# An antibody Fv against a Eubacteriales toxin-antitoxin protein

The starting design is an antibody Fv set against a helical face of a toxin-antitoxin system protein from Eubacteriales. All structures and effects on binding described here come from computation, not from experiment.

Target sequence: MSISKEKFDEIKSRYSTLLILEADPIEALNFVHDLLYAEADAIKENEPYATVSIKRLESAAYEVFALGHEVEDLI

Starting design: VH: QVQLQESGPGLVKPSETLSLTCAVSGYSISRLYGLGWIRQPPGKGLEWIGSILGGRYTNYNPSLKSRVTISVDTSKNQFSLKLSSVTAADTAVYYCAGKELKEDYIENWGQGTLVTVSS VL: QSVLTQPPSVSAAPGQKVTISCSGSSSNIGDNDVSWYQQLPGTAPKKLIYDNSNRPSGIPDRFSGSKSGTSATLGITGLQTGDEADYYCGTYGTFSELVFGGGTKLEIK

The two are predicted to dock like this:
């Protein structure tokens, strides 16, 4: 099962500026990072045997964090 | 070279909040993916308290979760631990640690600070 | 409470070899990389081994690590009196939970 609407709305509210059209690319990556962990948490709660899927989401979150620093270094 | 240093009161009264700060020098805290707190009661083993990943995702030891808050202040290059409602069982040396980003997995620990919970 | 099991102590003479075991489960050691830490008396822990078998810069090659199934092993050869310390295995769980073994005291006789 995917994350709940309540959890999605909670995370989305942290990044409300993304809805204003001049989103900071670092903030967009932070939003994706938080969503990846929220989805991993939801899978762990509902499908604990899906270890590979959980680890892929965690690895993606790490890569999003690393990408944010590559982007930041270019600016 | 990266250095971490714990600071805070060495004596805390029962039922109060233990509050510690870890100052990071020689490196930007924003480039450390994992920031964590570990404690060690005198003469005992290491116990992980919690970590904050990417400066935003927290994961806490289930046995402490209801009493623990970890936060990051990137403008001060610091992160902190708050542990509420302490008892004598919370007396320990408290360590902060940081795990570096990328393949070069450098994990740096502070020197540790003893916090005693006593009346 | 430790989910990673280590022997409480091991001992050996200078120059000898010891191994320290760390037993876990599929969800910790099986699925995750293992690190080893040395804690000399009165000091903070120091990482000896990361990613199961890699040594950080400055760690001599007489320290080695391996992992098989749900168990990990730290090997120390050419024991010196300065190796007398507590040794901990550690592994990350699914969300970078740091799980430590109970620790092993190495005594040099």
């Amino acid at each position: 099962m995917s994350i709940s609407k309540e959890k999605f709305d909670e995370i989305k509210s942290r990044y409300s500026t993304l809805l204003i059209l001049e989103a900071d690319p670092i903030e967009a990556l932070n939003f994706v990072h938080d969503l990846l962990y929220a989805e991993a948490d939801a899978i762990k709660e509902n499908e604990p045997y899906a270890t590979v899927s959980i680890k892929r989401l965690e690895s993606a979150a790490y890569e999003v964090f690393a990408l944010g620093h590559e982007v930041e270094d270019l600016i | 070279q990266v250095q971490l240093q714990e600071s805070g009161p060495g004596l805390v009264k029962p039922s109060e909040t233990l509050s510690l700060t870890c100052a990071v020098s020689g490196y930007s805290i924003s480039r450390l993916y994992g920031l964590g707190w570990i404690r060690q009661p005198p003469g005992k083993g290491l116990e992980w308290i919690g970590s904050i990943l990417g400066g935003r995702y927290t994961n806490y030891n289930p046995s402490l979760k209801s009493r623990v808050t970890i936060s990051v202040d990137t403008s001060k290059n610091q992160f902190s631990l708050k542990l509420s409602s302490v008892t004598a069982a919370d007396t320990a040396v408290y360590y902060c640690a940081g795990k570096e980003l990328k393949e070069d997995y450098i994990e740096n620990w502070g020197q540790g600070t003893l916090v005693t919970v006593s009346s | 409470q430790s989910v990673l099991t280590q022997p409480p102590s091991v001992s050996a003479a200078p120059g000898q070899k010891v191994t320290i075991s760390c037993s876990g489960s599929s969800s910790n050691i099986g699925d995750n990389d293992v690190s080893w830490y040395q804690q000399l008396p009165g000091t903070a822990p120091k990482k000896l081994i990361y990613d199961n078998s890699n040594r950080p810069s400055g760690i001599p090659d007489r320290f080695s690590g391996s992992k098989s199934g749900t168990s990990a092993t730290l090997g120390i050869t050419g024991l010196q009196t300065g190796d007398e310390a507590d040794y901990y295995c550690g592994t990350y769980g699914t969300f970078s939970e740091l799980v430590f073994g109970g620790g092993t005291k190495l005594e040099i006789k």

HC and LC denote the binder's heavy and light chains, each numbered sequentially. The HC makes most of the initial contacts. In CDR-H1, the backbone of HC S30 hydrogen-bonds to target H69, while HC R31 rests against that histidine and forms a salt bridge with target D73. HC Y33 hydrogen-bonds to target H33 and Y37 and lies against target Y62 and F65.

In CDR-H2, HC R56 reaches target Y15, N30 and D34, HC L53 and Y57 flank target Y37, and HC Y57 also bonds to target D41. HC L101 in CDR-H3 covers target Y62, F65, A66 and H69. The LC adds a backbone hydrogen bond from D31 to target K55, and its F95 leans on target K44.

## CDR-L3 and the heavy-chain loops

What does LC G93→P do in CDR-L3? Predicted binding is essentially unchanged, and the starting design remains the current lead. The glycine has no stable contact, and the proline only grazes target K55. LC F95 moves from target K44 to S59, and HC R31 gains a hydrogen bond to target H69, but LC D31 loses its bond to target K55. These gains and losses appear to cancel.

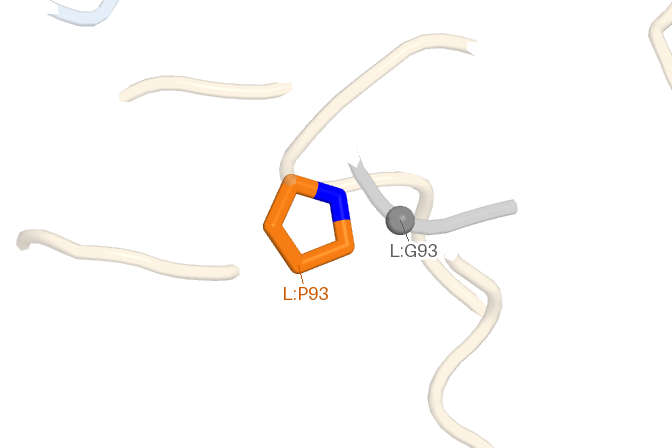
LC G93→P, with no target residue near enough to draw; in the close-ups, old side chains are gray, new ones orange and target residues blue. Throughout, dashed lines are the polar contacts of just the one model drawn; a bond that most other predictions lack is treated as absent in the text.

How does the combination HC L32→Q/HC G54→S/LC G93→P fare? The modelled interface improves greatly, and this becomes the current lead. HC L32 only brushes target F65, whereas the glutamine settles against target Y62. HC S54 lightly touches target H33 and Y37, much as the glycine touches H33 and F65, and LC P93 skims target T51 and K55.

The whole pose shifts. HC Y33 gives up its hydrogen bonds and HC L101 leaves target F65, but CDR-H3 finds polar partners: HC K102 bonds to target S59 and pairs with E63, and HC D104 pairs with target K55. This charge matching plausibly contributes, though the step cannot divide the credit among its substitutions.

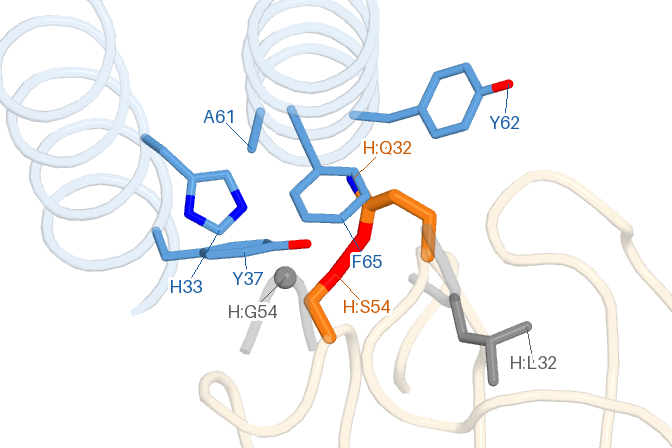
HC G54→S/L32→Q, with target H33, Y37, A61, Y62 and F65.

## Position 32 in CDR-L1 and CDR-H1

What follows from LC N32→Y? It is predicted to weaken binding. The asparagine hydrogen-bonds to target K55, while the larger tyrosine bonds to and rests against target T51. A short amide that accepts a bond from the lysine seems worth more than this new contact.

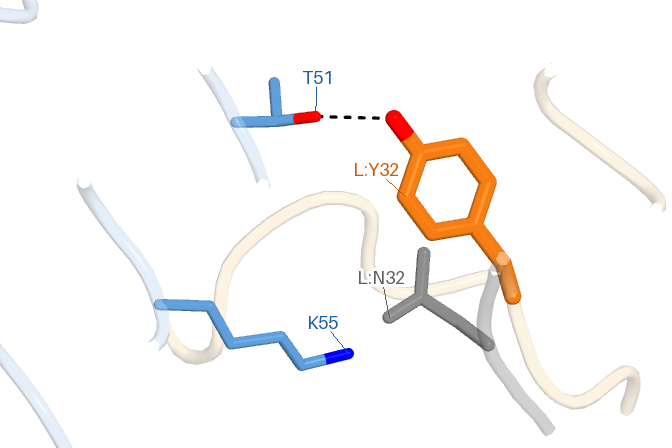
LC N32→Y, with target T51 and K55.

And HC Q32→L, which restores the original residue? The variant comes out behind in the prediction. Contact with target Y62 gives way to a glancing touch on F65, and the pose shifts again. LC D31 gains a hydrogen bond to target T51, but HC K102 loses target S59 and E63, and HC R56 loses its bond to target Y15. This step isolates the glutamine as a contributor to the earlier gain, perhaps because it favors the pose that engages CDR-H3.

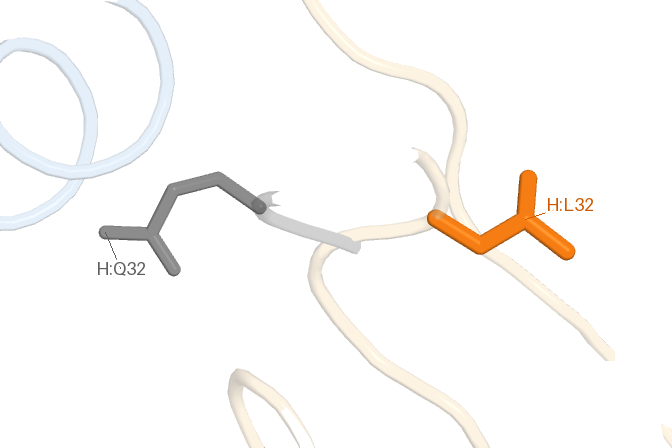
HC Q32→L, with the old binder laid onto the new pose and no target residue near enough to draw.

## The tip of CDR-L3 and the edge of CDR-H1

What happens with HC S30→H/LC F95→H/LC S96→H? The modelled interface deteriorates. HC H30 engages target H69, where the serine only grazes F65. LC H95 keeps the phenylalanine's contacts with target K55 and E58 and adds a hydrogen bond to S59. LC H96 trades the serine's bond to target E58 for packing against Y37 and E58.

Elsewhere, HC R56 loses its bond to target Y15, HC K102 loses its bond to target S59, and LC T94 leaves target T51. The histidines may gain local contacts at their neighbors' expense, but none can be blamed individually.

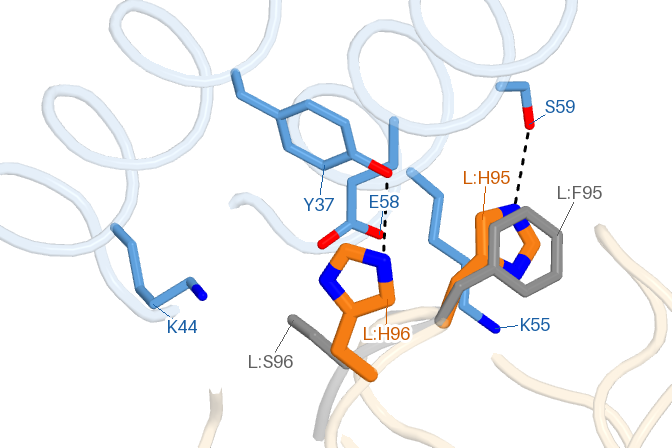
LC F95→H/S96→H, with target Y37, K44, K55, E58 and S59.

What is the effect of LC T94→D? Predicted binding is sharply reduced, and the variant has no reliable pose. The threonine nestles against target T51 and I54. Aspartate lacks its methyl group and brings a charge that is costly to shield from water, probably a poor match for this partly nonpolar patch.

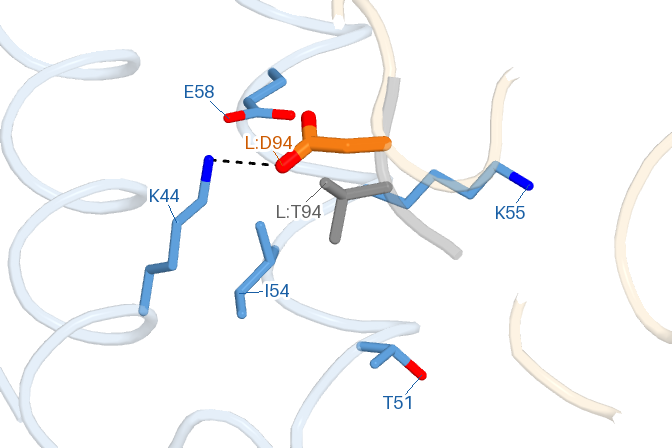
LC T94→D, with target K44, T51, I54, K55 and E58.

## CDR-H3 and CDR-H2

Does HC K99→Q change anything? It is expected to help, and the variant becomes the current lead. Neither side chain holds a steady contact with the target, and the only change at the interface is the loss of the bond from HC R56 to target Y15. The contacts do not explain the gain, though removing a charge might influence how CDR-H3 folds.

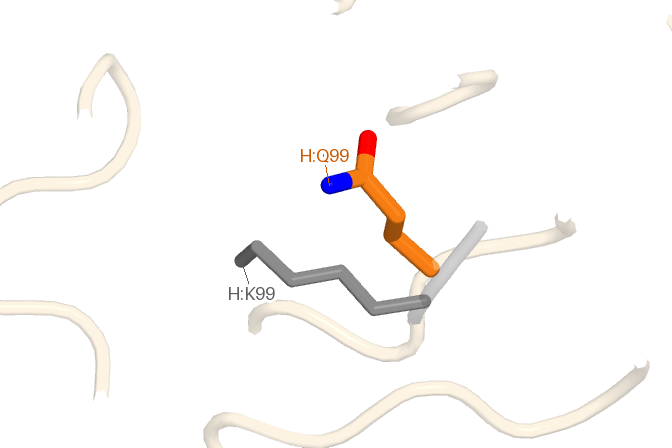
HC K99→Q, with no target residue near enough to draw.

Where does HC Y57→I/E100→R/L101→P leave the design? It comes out ahead in the prediction and takes over as the current lead. HC I57 keeps the tyrosine's packing against target Y37 but drops its contact with H33 and its hydrogen bond to D34. HC E100 brushes target Y62, while the arginine has no lasting partner. HC L101 has no steady contact in this pose, and the proline just reaches target K55.

HC R56 now hydrogen-bonds to target Y15 and H33, and LC F95 gains target Y37. The smaller isoleucine may make room for these neighbors, and proline may stiffen CDR-H3, but neither effect is isolated.

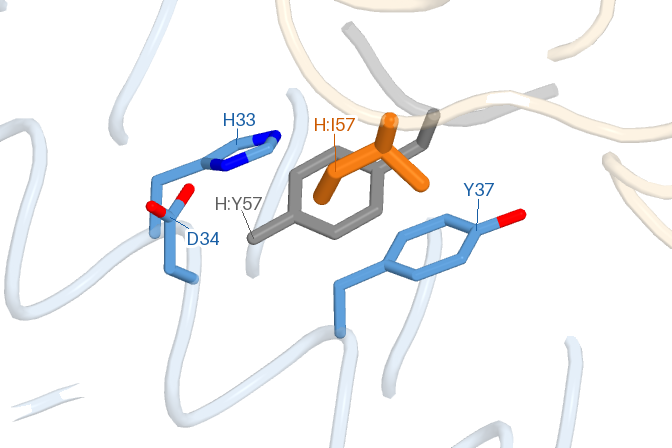
HC Y57→I, with target H33, D34 and Y37.

## The aromatic surface and target K55

How does the interface respond to HC Y33→T/HC L53→R/LC F95→K? It deteriorates severely in the model, with no dependable pose. In the current lead, HC Y33 bonds to target H33 and lies among H33, Y62 and F65. HC L53 meets target Y37, and LC F95 spans target Y37, K55, E58 and Y62. Shrinking one ring and putting charges at the other positions probably strips away the nonpolar cover that these target aromatics need.

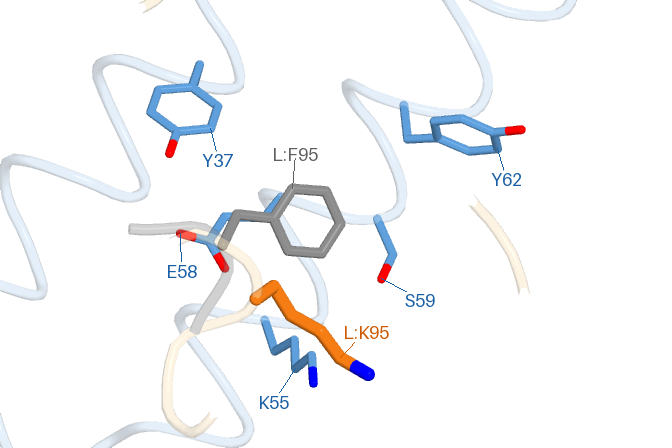
LC F95→K, laid onto the earlier design's pose, with target Y37, K55, E58, S59 and Y62.

What comes of LC Y92→A? It is expected to hurt badly. The backbone hydrogen bond to target K55 survives, but packing is lost between HC K102 and target S59, LC D31 and target V52, and LC F95 and target Y37. The ring likely braces the surrounding loops, even though the residue binds through its backbone.

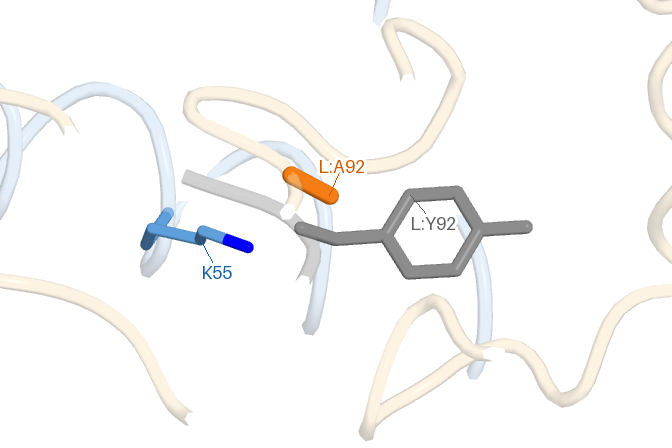
LC Y92→A, with target K55.

What about LC N32→Q, which adds one methylene group? Predicted binding falls steeply. The hydrogen bond to target K55 fades to a faint touch, and HC D104 loses its salt bridge to the same lysine. LC D31 and HC K102 also slip from target V52 and S59, while LC S96 gains a bond to target Y37. Together with the tyrosine result, this suggests that the site needs asparagine's short reach as well as its polarity.

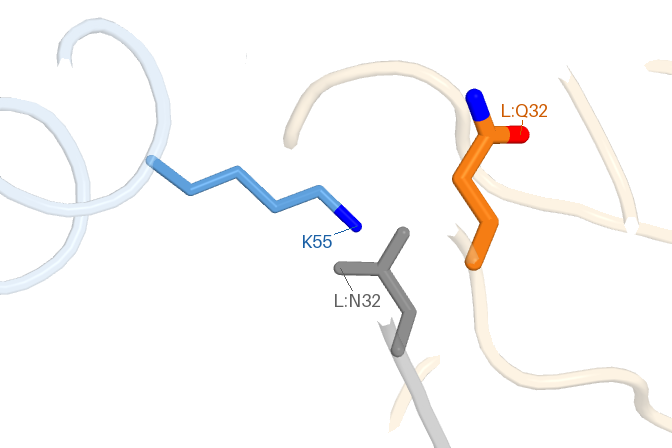
LC N32→Q, with target K55.

## CDR-H2 and its partners across the site

What does HC R56→V/HC I57→Y/LC F95→L bring? The variant lands far behind in the prediction. Valine touches target Y37 but cannot replace the arginine's salt bridge to D34, bonds to Y15 and H33, or contact with N30. HC Y57 keeps target Y37 and adds a bond to E58. LC L95 retains target K55 and E58 and picks up S59, but loses Y37 and Y62.

HC Y33 also stops packing against target H33, HC N59 loses its bond to target Y37, and HC K102 leaves target S59. Losing the arginine's network and the phenylalanine's broad face could each contribute.

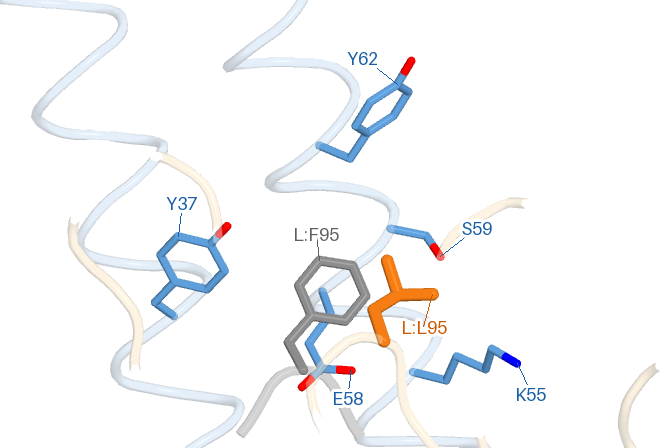
LC F95→L, with target Y37, K55, E58, S59 and Y62.

How does HC Y33→L/S54→L/R56→Q turn out? It is predicted to weaken binding greatly, and no trustworthy pose emerges. Leucine cannot make the hydrogen bond from HC Y33 to target H33, and it may be too bulky where HC S54 fits against target F65. Glutamine cannot form the arginine's salt bridge with target D34. Any of these could be responsible.

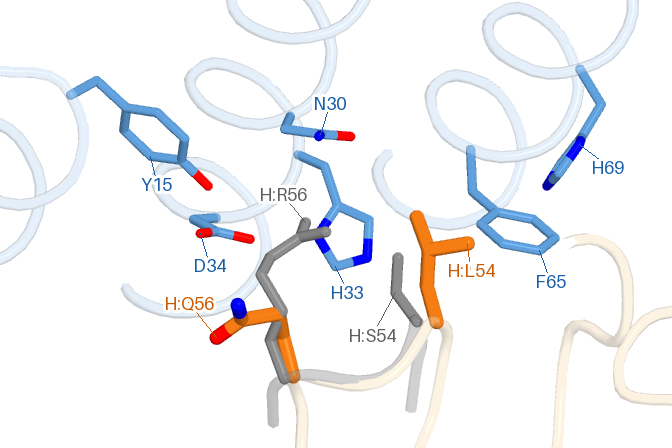
HC R56→Q/S54→L, laid onto the earlier design's pose, with target Y15, N30, H33, D34, F65 and H69.

## The polar rim

What results from HC S30→Q/HC R31→H/LC S96→W? The modelled interface deteriorates markedly. HC Q30 keeps the backbone bond to target H69. HC H31 still rests on that residue but lacks the arginine's salt bridge to target D73. LC W96 exchanges the serine's bond to target K44 for slight contact with Y37 and E58. LC Y92 and F95 lose their respective bond and packing with target K55, and LC D31 leaves target V52, suggesting that the bulky indole displaces the LC loops.

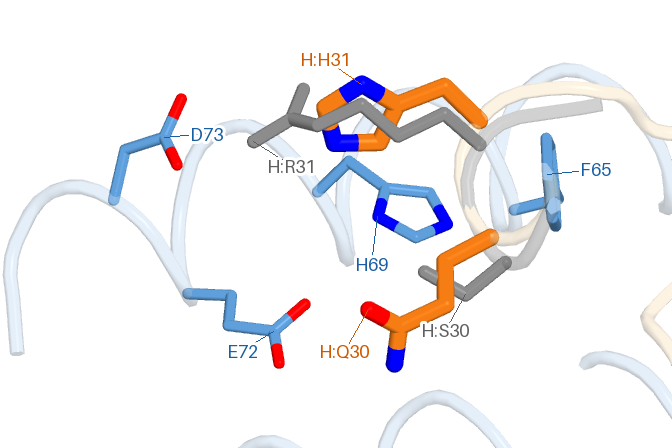
HC R31→H/S30→Q, with target F65, H69, E72 and D73.

What does HC I57→N/K102→Q/D104→Y do? Predicted binding is much reduced, and the model cannot place the binder with confidence. In the current lead, HC I57 contacts target Y37, HC K102 lies along target S59 and Y62, and HC D104 pairs with target K55. The substitutions make a hydrophobic contact polar, shorten the lysine and remove the acid, so the loss may have several causes.

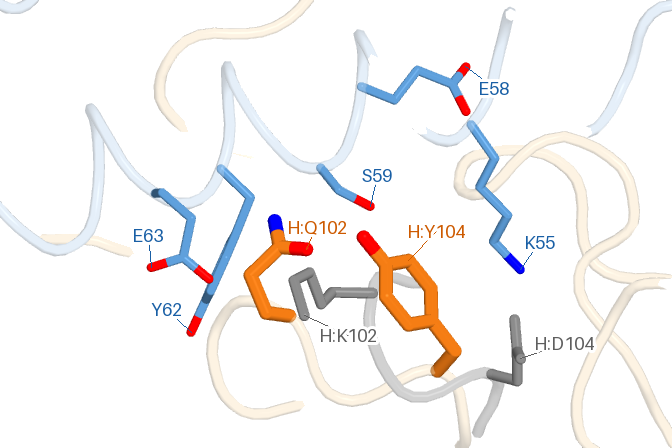
HC K102→Q/D104→Y, laid onto the earlier design's pose, with target K55, E58, S59, Y62 and E63.

## What the target wants

The best design carries HC L32→Q/G54→S/Y57→I/K99→Q/E100→R/L101→P and LC G93→P. It is far ahead of the start in predicted binding, with a confidently modelled interface.

Its sequences: VH: QVQLQESGPGLVKPSETLSLTCAVSGYSISRQYGLGWIRQPPGKGLEWIGSILSGRITNYNPSLKSRVTISVDTSKNQFSLKLSSVTAADTAVYYCAGQRPKEDYIENWGQGTLVTVSS VL: QSVLTQPPSVSAAPGQKVTISCSGSSSNIGDNDVSWYQQLPGTAPKKLIYDNSNRPSGIPDRFSGSKSGTSATLGITGLQTGDEADYYCGTYPTFSELVFGGGTKLEIK

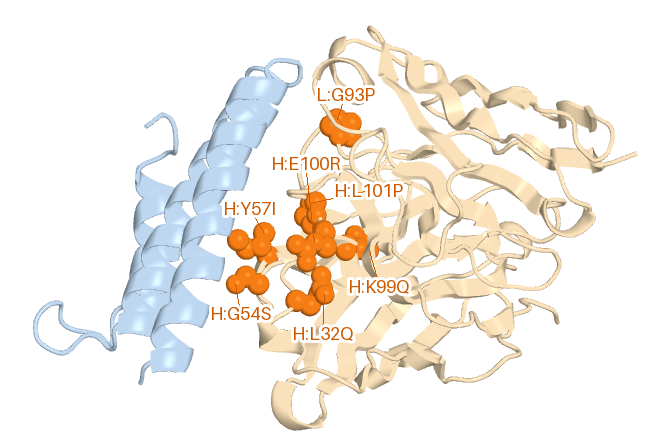
The whole final complex, with the target pale blue, the binder pale orange and side chains that differ from the start as orange spheres.

The predictions favor aromatic rings at HC 33 and LC 95, with hydrophobic support at HC 53 and 57, over the surface formed by target H33, Y37, Y62 and F65. Around it they favor matched charges: arginine at HC 56 for target D34, arginine at HC 31 for target D73, and aspartate at HC 104 for target K55. HC K102 lies along target S59 and Y62, and small serines fit at HC 54 and LC 96. These preferences rest on combined substitutions.

Single substitutions give firmer support to LC N32 for target K55, LC T94 for target T51 and I54, and the ring of LC Y92. They also favor glutamine at HC 32 and 99, although neither makes a notable target contact in the best design.

The predictions argue against a longer side chain at LC 32, an acid at LC 94, truncating LC Y92, and combinations that remove the central rings or the salt bridges. Above all, they favor keeping the network around target K55 intact.